Mutating an antibody Fv against Q58428

The target was the protein with UniProt accession Q58428, possibly a single domain of it: SGGKDINYIEVNYEIKKGSLFPPGFVDCNENISYNDEVVLIKDDTFLGIGRALMSGFEMKKAKHGALVNIRNVKS

The starting Fv, numbered sequentially along each chain, was: VH: QITLKESGPTLVKPTQTLTLTCSFSGFSLTTSGMGVGWIRQPPGKALEWLALIDWDDDKYHTTSLKTRLTISKDTSKNQVVLTMTNMDPVDTATYYCAREEYPFGSGYYFDYWGQGTTVTVSS VL: ELVLTQPPSVSAAPGQKVTISCSGSSSNIGNNYVSWYQQLPGTAPKLLIYENNKRPSGIPDRFSGSKSGTSATLGITGLQTGDEADYYCGTWDSYLSVYVFGGGTELTVL

Backbone model:
């Protein structure tokens, strides 16, 4: 499968446009780079699209700051 | 009732190390989303954020003073300690500790502050 | 250096409205929540606004906050002499991994 090659970010809540902060973050593809387009998922369900504000490796360690700018939410 | 109080010397000599203790009550640094930061204010000047330690023992320091600052916590005593080496007269300021609250995706703010302690650096 | 820029001073008459701006960048105001702090003379700062536009309990609704792009604004209506204070914006900077305050704005009520 190409699952680990997809710029996914797993979250624990129903997202809105704005920012994803660390408490809502669950996991991600650690190879995401700053400014990459990312897909936000919850329980394997697509929720929307955002732009990475740091690398995936950094996201896994982050305690402060917005991780993703959420641009589109599936209606 | 949430309170924080700074303690430590009010007068230090140049080159000495300053150690300040923030003693707090009404919350615990074992609680997810909590942190304690230090902010200083030279007389008549702006607030300057110095350092922060959170519940997970992650530490953050202002870039310009990173090599001079150490921050630590003792969760059993509800204390946070700031150490600043090589003090200089320009470091004369009021030093505050403050609680950072980080509720679910809400962001970053200092909702409770101590009264501050004034430290003068003079020979 | 100065990451967040505020005007050094503003003034207005009692009963009037004033706004205080805070200019930053995408790594701070653009993508993170902004808070405002009031520091009355001789006292510690107090949280006035959090999450861009929310008021803690006890802060009257004549204090308001807003954010557009990389700029935030504190609004104060019905000015009272007791509002004379320094006002600071603050936010996290995700690029620098530090918290930053603006340079402060001195409000004078004339």
């Amino acid at each position: 499968s190409g699952g680990k090659d997809i710029n996914y970010i797993e979250v624990n809540y129903e997202i809105k446009k704005g920012s994803l902060f660390p408490p809502g973050f669950v996991d991600c593809n650690e190879n995401i780079s700053y400014n990459d387009e990312v897909v936000l998922i919850k329980d394997d369900t697509f929720l929307g699209i955002g732009r990475a504000l740091m690398s995936g490796f950094e996201m896994k360690k982050a305690k402060h700051g917005a991780l993703v700018n959420i641009r589109n939410v599936k209606s | 009732q949430i309170t924080l109080k700074e303690s430590g010397p009010t007068l230090v000599k140049p080159t000495q190390t300053l150690t300040l203790t923030c003693s707090f009550s009404g919350f615990s640094l074992t609680t997810s989303g909590m942190g304690v930061g230090w902010i200083r204010q030279p007389p008549g000047k702006a607030l300057e954020w110095l350092a922060l330690i959170d519940w997970d023992d992650d530490k953050y320091h202002t870039t310009s003073l990173k090599t001079r600052l150490t921050i630590s916590k003792d969760t059993s005593k509800n204390q946070v300690v700031l150490t600043m080496t090589n003090m200089d007269p320009v470091d004369t300021a009021t030093y505050y500790c403050a609680r950072e609250e980080y509720p679910f995706g809400s962001g970053y703010y200092f909702d409770y502050w101590g009264q501050g302690t004034t430290v003068t650096v003079s020979s | 250096e100065l990451v967040l820029t505020q005007p050094p001073s503003v003034s207005a008459a009692p009963g009037q409205k004033v706004t205080i701006s805070c200019s930053g960048s995408s790594s701070n105001i653009g993508n993170n929540y902004v808070s405002w702090y009031q520091q009355l003379p001789g006292t510690a700062p107090k949280l006035l606004i959090y999450e861009n536009n929310k008021r803690p309990s006890g802060i009257p609704d004549r204090f308001s906050g807003s954010k557009s792009g990389t700029s935030a604004t504190l609004g104060i209506t019905g000015l009272q002499t007791g509002d004379e204070a320094d006002y600071y914006c603050g936010t996290w900077d995700s690029y620098l991994s530090v918290y930053v305050f603006g340079g402060g704005t001195e409000l004078t009520v004339l």

Nothing was measured in a lab, and every structure and effect below came from computer prediction.

The first design carried S106G in VH CDR-H3. The starting Fv could not be placed reliably on the target, so VH Ser106 had no assignable contacts. The predicted effect was neutral: placement stayed just as uncertain, and the start remained the reference.

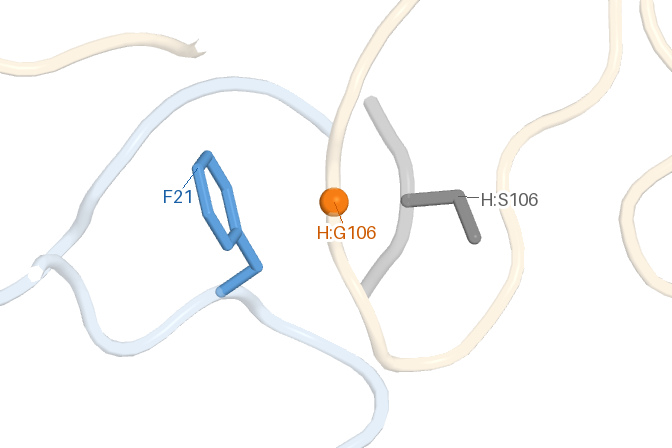
VH S106G is shown with target Phe21, with the old side chain in gray, the new in orange and the target in blue. The close-ups each come from a single predicted structure, whose polar contacts are dashed; only those that persist from model to model count as bonds in the text.

Next, VH G105W+G107T gave side chains to two CDR-H3 glycines, also without known partners. The prediction was equally poor, and neither mutation was kept. Replacing glycine usually restricts a loop, but no clear binding mode emerged.

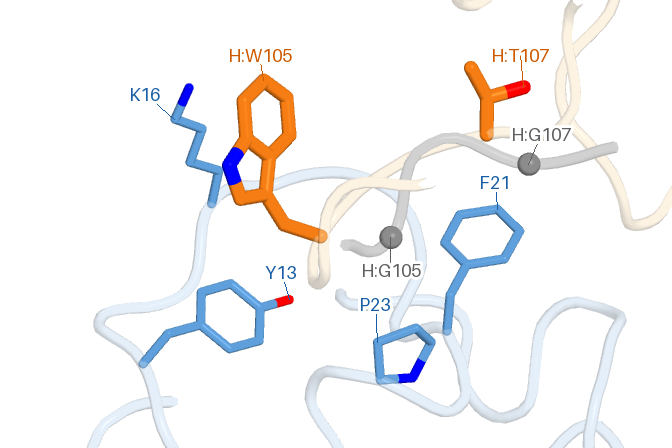
VH G105W+G107T is shown with target Tyr13, Lys16, Phe21 and Pro23.

VH G105K + VL S94I changed both CDR3 loops, again at residues with no defined contacts. The design came out level with the reference and was dropped. Adding a positive charge and a hydrophobic group left the placement unresolved.

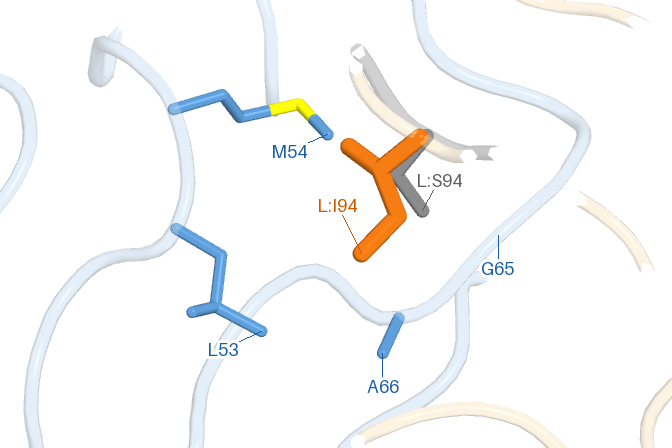
VL S94I is shown with target Leu53, Met54, Gly65 and Ala66.

VH Y102D+F104G+S106A replaced two aromatics and a serine in the still unplaced CDR-H3. It came out far ahead in the prediction and became the reference. VH Asp102 hydrogen-bonded to target His64, VH Gly104 grazed target Pro23, and VH Ala106 rested against target Phe21. Shedding bulk may have let the loop settle, and a methyl group suits an aromatic neighbor, but no mutation could be credited alone.

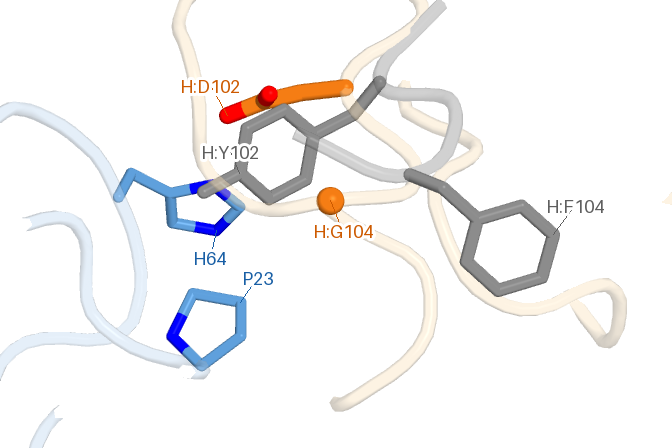
VH Y102D+F104G is shown with target Pro23 and His64, with the old binder overlaid on the new pose.

The next design was VH D102A+G105W+A106V + VL N32W. VH Asp102 and Ala106 had made the contacts just described, VH Gly105 had shared a backbone hydrogen bond with target Gly65, and VL Asn32 had bonded to the backbone of target Ala66. The predicted effect was strongly negative, so the reference stood. The Fv no longer had a dependable placement, perhaps through lost hydrogen bonds, crowding or both.

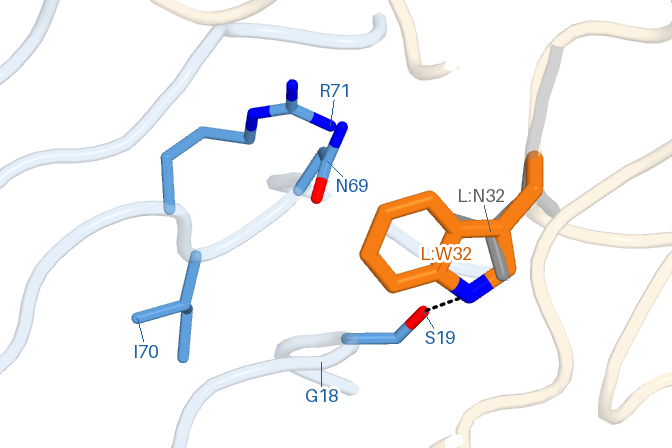
VL N32W is shown with target Gly18, Ser19 and Asn69, with the old binder overlaid on the new pose.

VH D56W + VL S27W+W92S+Y95V altered three loops. VH Asp56 had formed a salt bridge with target Lys63, and VL Ser27 had brushed target Tyr34 and Leu53. VL Trp92 had lain against target His64 and Gly65, and VL Tyr95 against target Tyr34. The set was predicted to diminish binding sharply and was discarded. No reliable complex remained, plausibly because a charge pair and two aromatic contacts were removed together.

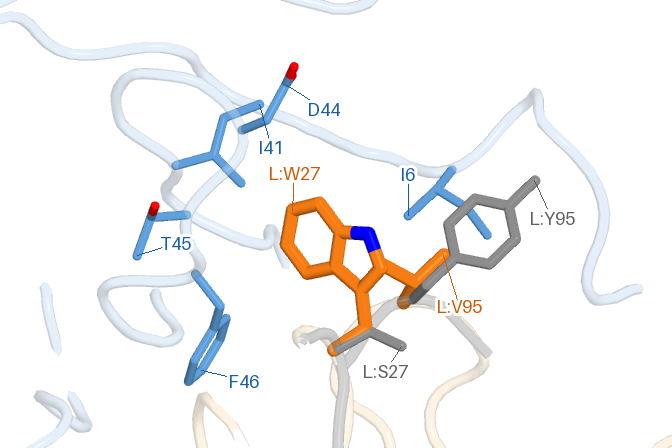
VL S27W+Y95V is shown with target Ile6, Ile41 and Phe46, with the old binder overlaid on the new pose.

VH E100G+P103S+G104Y+G105W+G107T rewrote much of CDR-H3. Of the old residues, only VH Gly104 and Gly105 had contacts, with target Pro23 and Gly65 respectively. The design came out slightly ahead in the prediction, and all five mutations were carried forward. VH Trp105 now lay against target Pro23 and Lys63, VH Ala106 took over the backbone bond to target Gly65, and VH Trp55 met target His64. An indole suits the nonpolar parts of proline and lysine and may have helped, although G105W had also appeared in two poorly predicted designs.

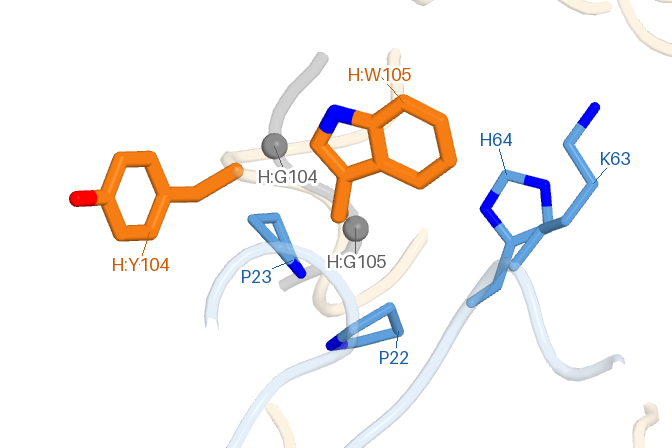
VH G104Y+G105W is shown with target Pro22, Pro23, Lys63 and His64.

In VH G100E+D102Y+Y104D, the only replaced residue with a steady contact was VH Asp102, which had touched and hydrogen-bonded to target His64. Predicted binding hardly changed, and the reference was retained. VH Tyr102 bonded to the backbone of target Lys63, and VH Glu100 skimmed target His64. Elsewhere, new packing on target Tyr13 and Gly65 may have offset lost contacts with His64 and the Gly65 backbone.

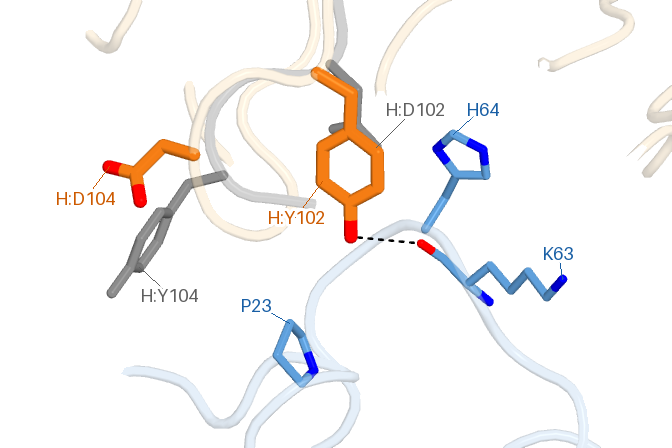
VH D102Y+Y104D is shown with target Pro23, Lys63 and His64.

VH E101S replaced a glutamate that made no lasting contact with the target. Its predicted effect was negligible, and it was not adopted. The serine found no partner either, which suggested a position of little importance to the interface, even though VL Asn32 and Tyr33 gained packing on target Gly65 and Phe21 respectively.

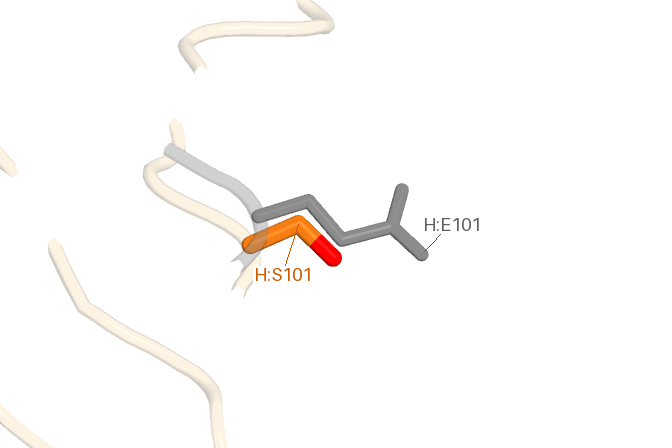
VH E101S is shown with no target residue near enough to draw.

VH Y104D, now on its own, exchanged a tyrosine without a steady partner for an acid. It finished about even with the reference, which stayed in place. VH Asp104 lightly touched target Phe21 and VH Trp105 reached target Pro22, while VH Asp54, Trp55 and Tyr60 lost contacts with target His64. The ring at VH 104 therefore seemed dispensable.

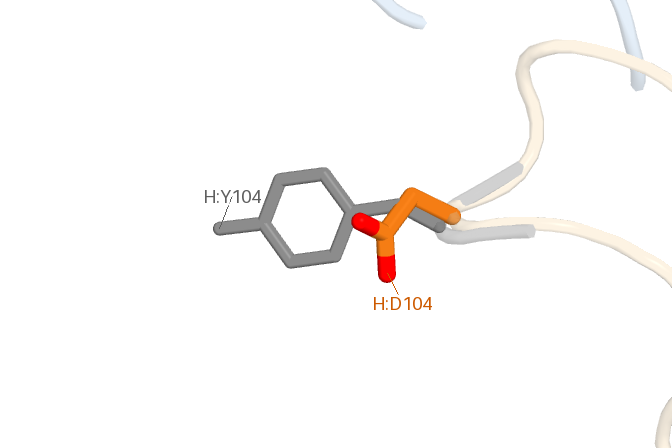
VH Y104D is shown with no target residue in drawing range.

VL N32Y replaced the CDR-L1 asparagine that hydrogen-bonded to the backbone of target Ala66. This design fell far behind in the prediction and was rejected. One mutation was enough to leave the Fv without a credible placement. A small amide probably fitted against the target backbone where a large ring could not, which would also agree with the earlier design containing VL N32W.

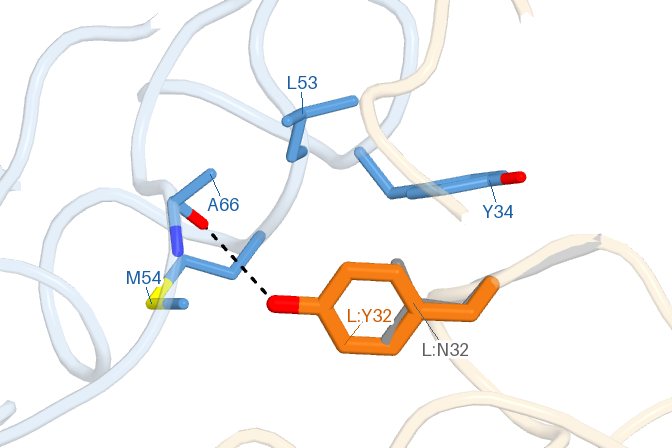
VL N32Y is shown with target Tyr34, Leu53, Met54 and Ala66, with the old binder overlaid on the new pose.

VH G100E+A106L + VL S97R followed. VH Ala106 had contacted target Phe21 and the Gly65 backbone, whereas the other two residues had no regular partners. The predicted effect was roughly neutral, and the reference held. VH Leu106 spanned target Phe21 and Pro23, and VL Arg97 formed a salt bridge with target Glu58. These gains may have been cancelled as the backbone bond disappeared and both VH Trp55 and VL Trp92 left target His64.

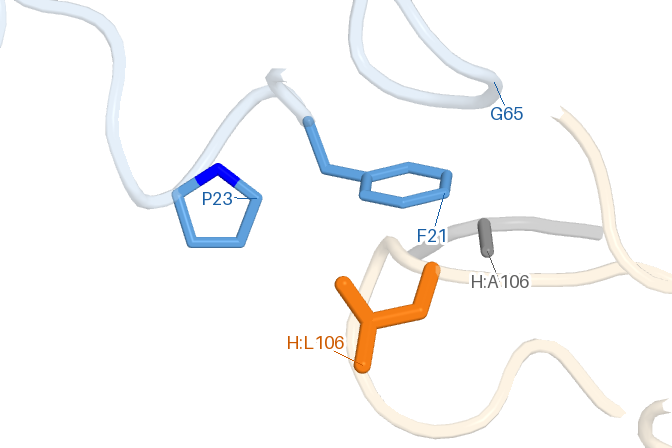
VH A106L is shown with target Phe21, Pro23 and Gly65.

VH D102Y + VL G30E+S97R replaced the aspartate bonded to target His64 and two VL residues lacking stable contacts. It was predicted to boost binding slightly and became the reference. VH Tyr102 packed against target His64, while VH Trp55 lost that contact. VL Glu30 just reached target Asn69, and VL Arg97 again paired with target Glu58, though close to the like charge of target Lys61. The salt bridge may have contributed, but S97R and D102Y had each occurred in a neutral design, so the contacts did not settle the cause.

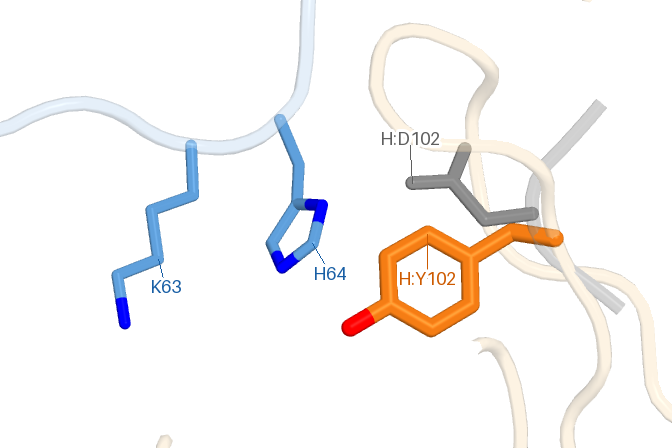
VH D102Y is shown with target Lys63 and His64.

VL S26R+Y95N changed a serine that grazed target Leu53 and a tyrosine that leaned on target Tyr34. The predicted effect was negative, and the pair was not kept. Yet contacts multiplied. VL Arg26 hydrogen-bonded to target Asn35 and lay against Arg51, Leu53 and Asn69. VL Asn95 still touched target Tyr34 and added a backbone bond to Leu53, and CDR-H2 gained contacts with target Lys63 and His64. Repulsion of the new arginine by target Arg51 and Arg71, or loss of the aromatic ring, may have outweighed all this.

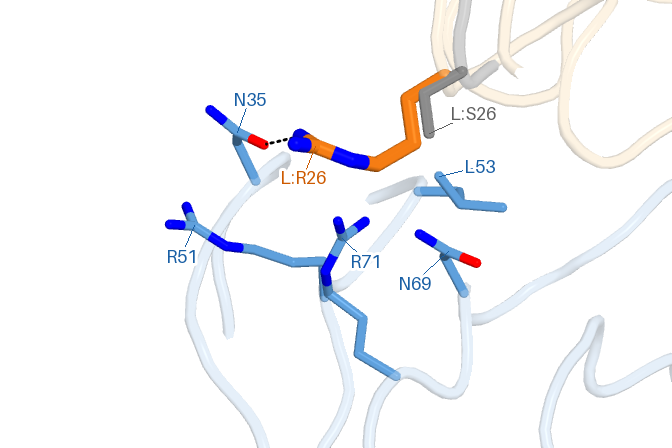
VL S26R is shown with target Asn35, Arg51, Leu53, Asn69 and Arg71.

The best design overall carried VH E100G+P103S+F104Y+G105W+S106A+G107T + VL G30E+S97R, with VH 102 back at its original tyrosine. It came out far ahead of the start in the prediction, and its interface was modelled with moderate confidence.

Its sequence was: VH: QITLKESGPTLVKPTQTLTLTCSFSGFSLTTSGMGVGWIRQPPGKALEWLALIDWDDDKYHTTSLKTRLTISKDTSKNQVVLTMTNMDPVDTATYYCARGEYSYWATYYFDYWGQGTTVTVSS VL: ELVLTQPPSVSAAPGQKVTISCSGSSSNIENNYVSWYQQLPGTAPKLLIYENNKRPSGIPDRFSGSKSGTSATLGITGLQTGDEADYYCGTWDSYLRVYVFGGGTELTVL

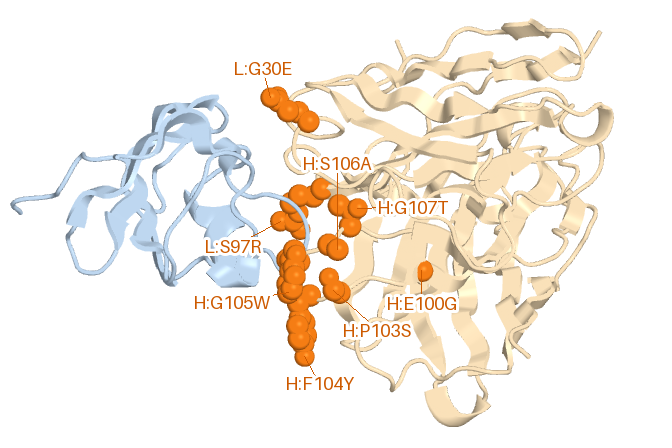
The final complex is shown with the target in pale blue, the binder in pale orange and side chains that differ from the start as orange spheres.

Taken together, the predictions favored acids at VH 56 and 58 facing target Lys63, tyrosines at VH 60, 102 and 108 around target His64, and a tryptophan at VH 105 over target Phe21 and Pro23. VH 102 also accepted aspartate, and VH 100, 101 and 104 tolerated change. In VL, they favored small polar side chains, with Asn31 bonding to target Ser19 and both Asn32 and Ser94 to the backbone of target Ala66. VL Tyr95 against target Tyr34 and VL Arg97 opposite target Glu58 completed the interface. The clearest thing to avoid was an aromatic at VL 32. Combined mutations argued, less directly, against giving up VH Asp56 or the rings at VL 92 and 95, and against placing a positive charge beside target Arg51 and Arg71.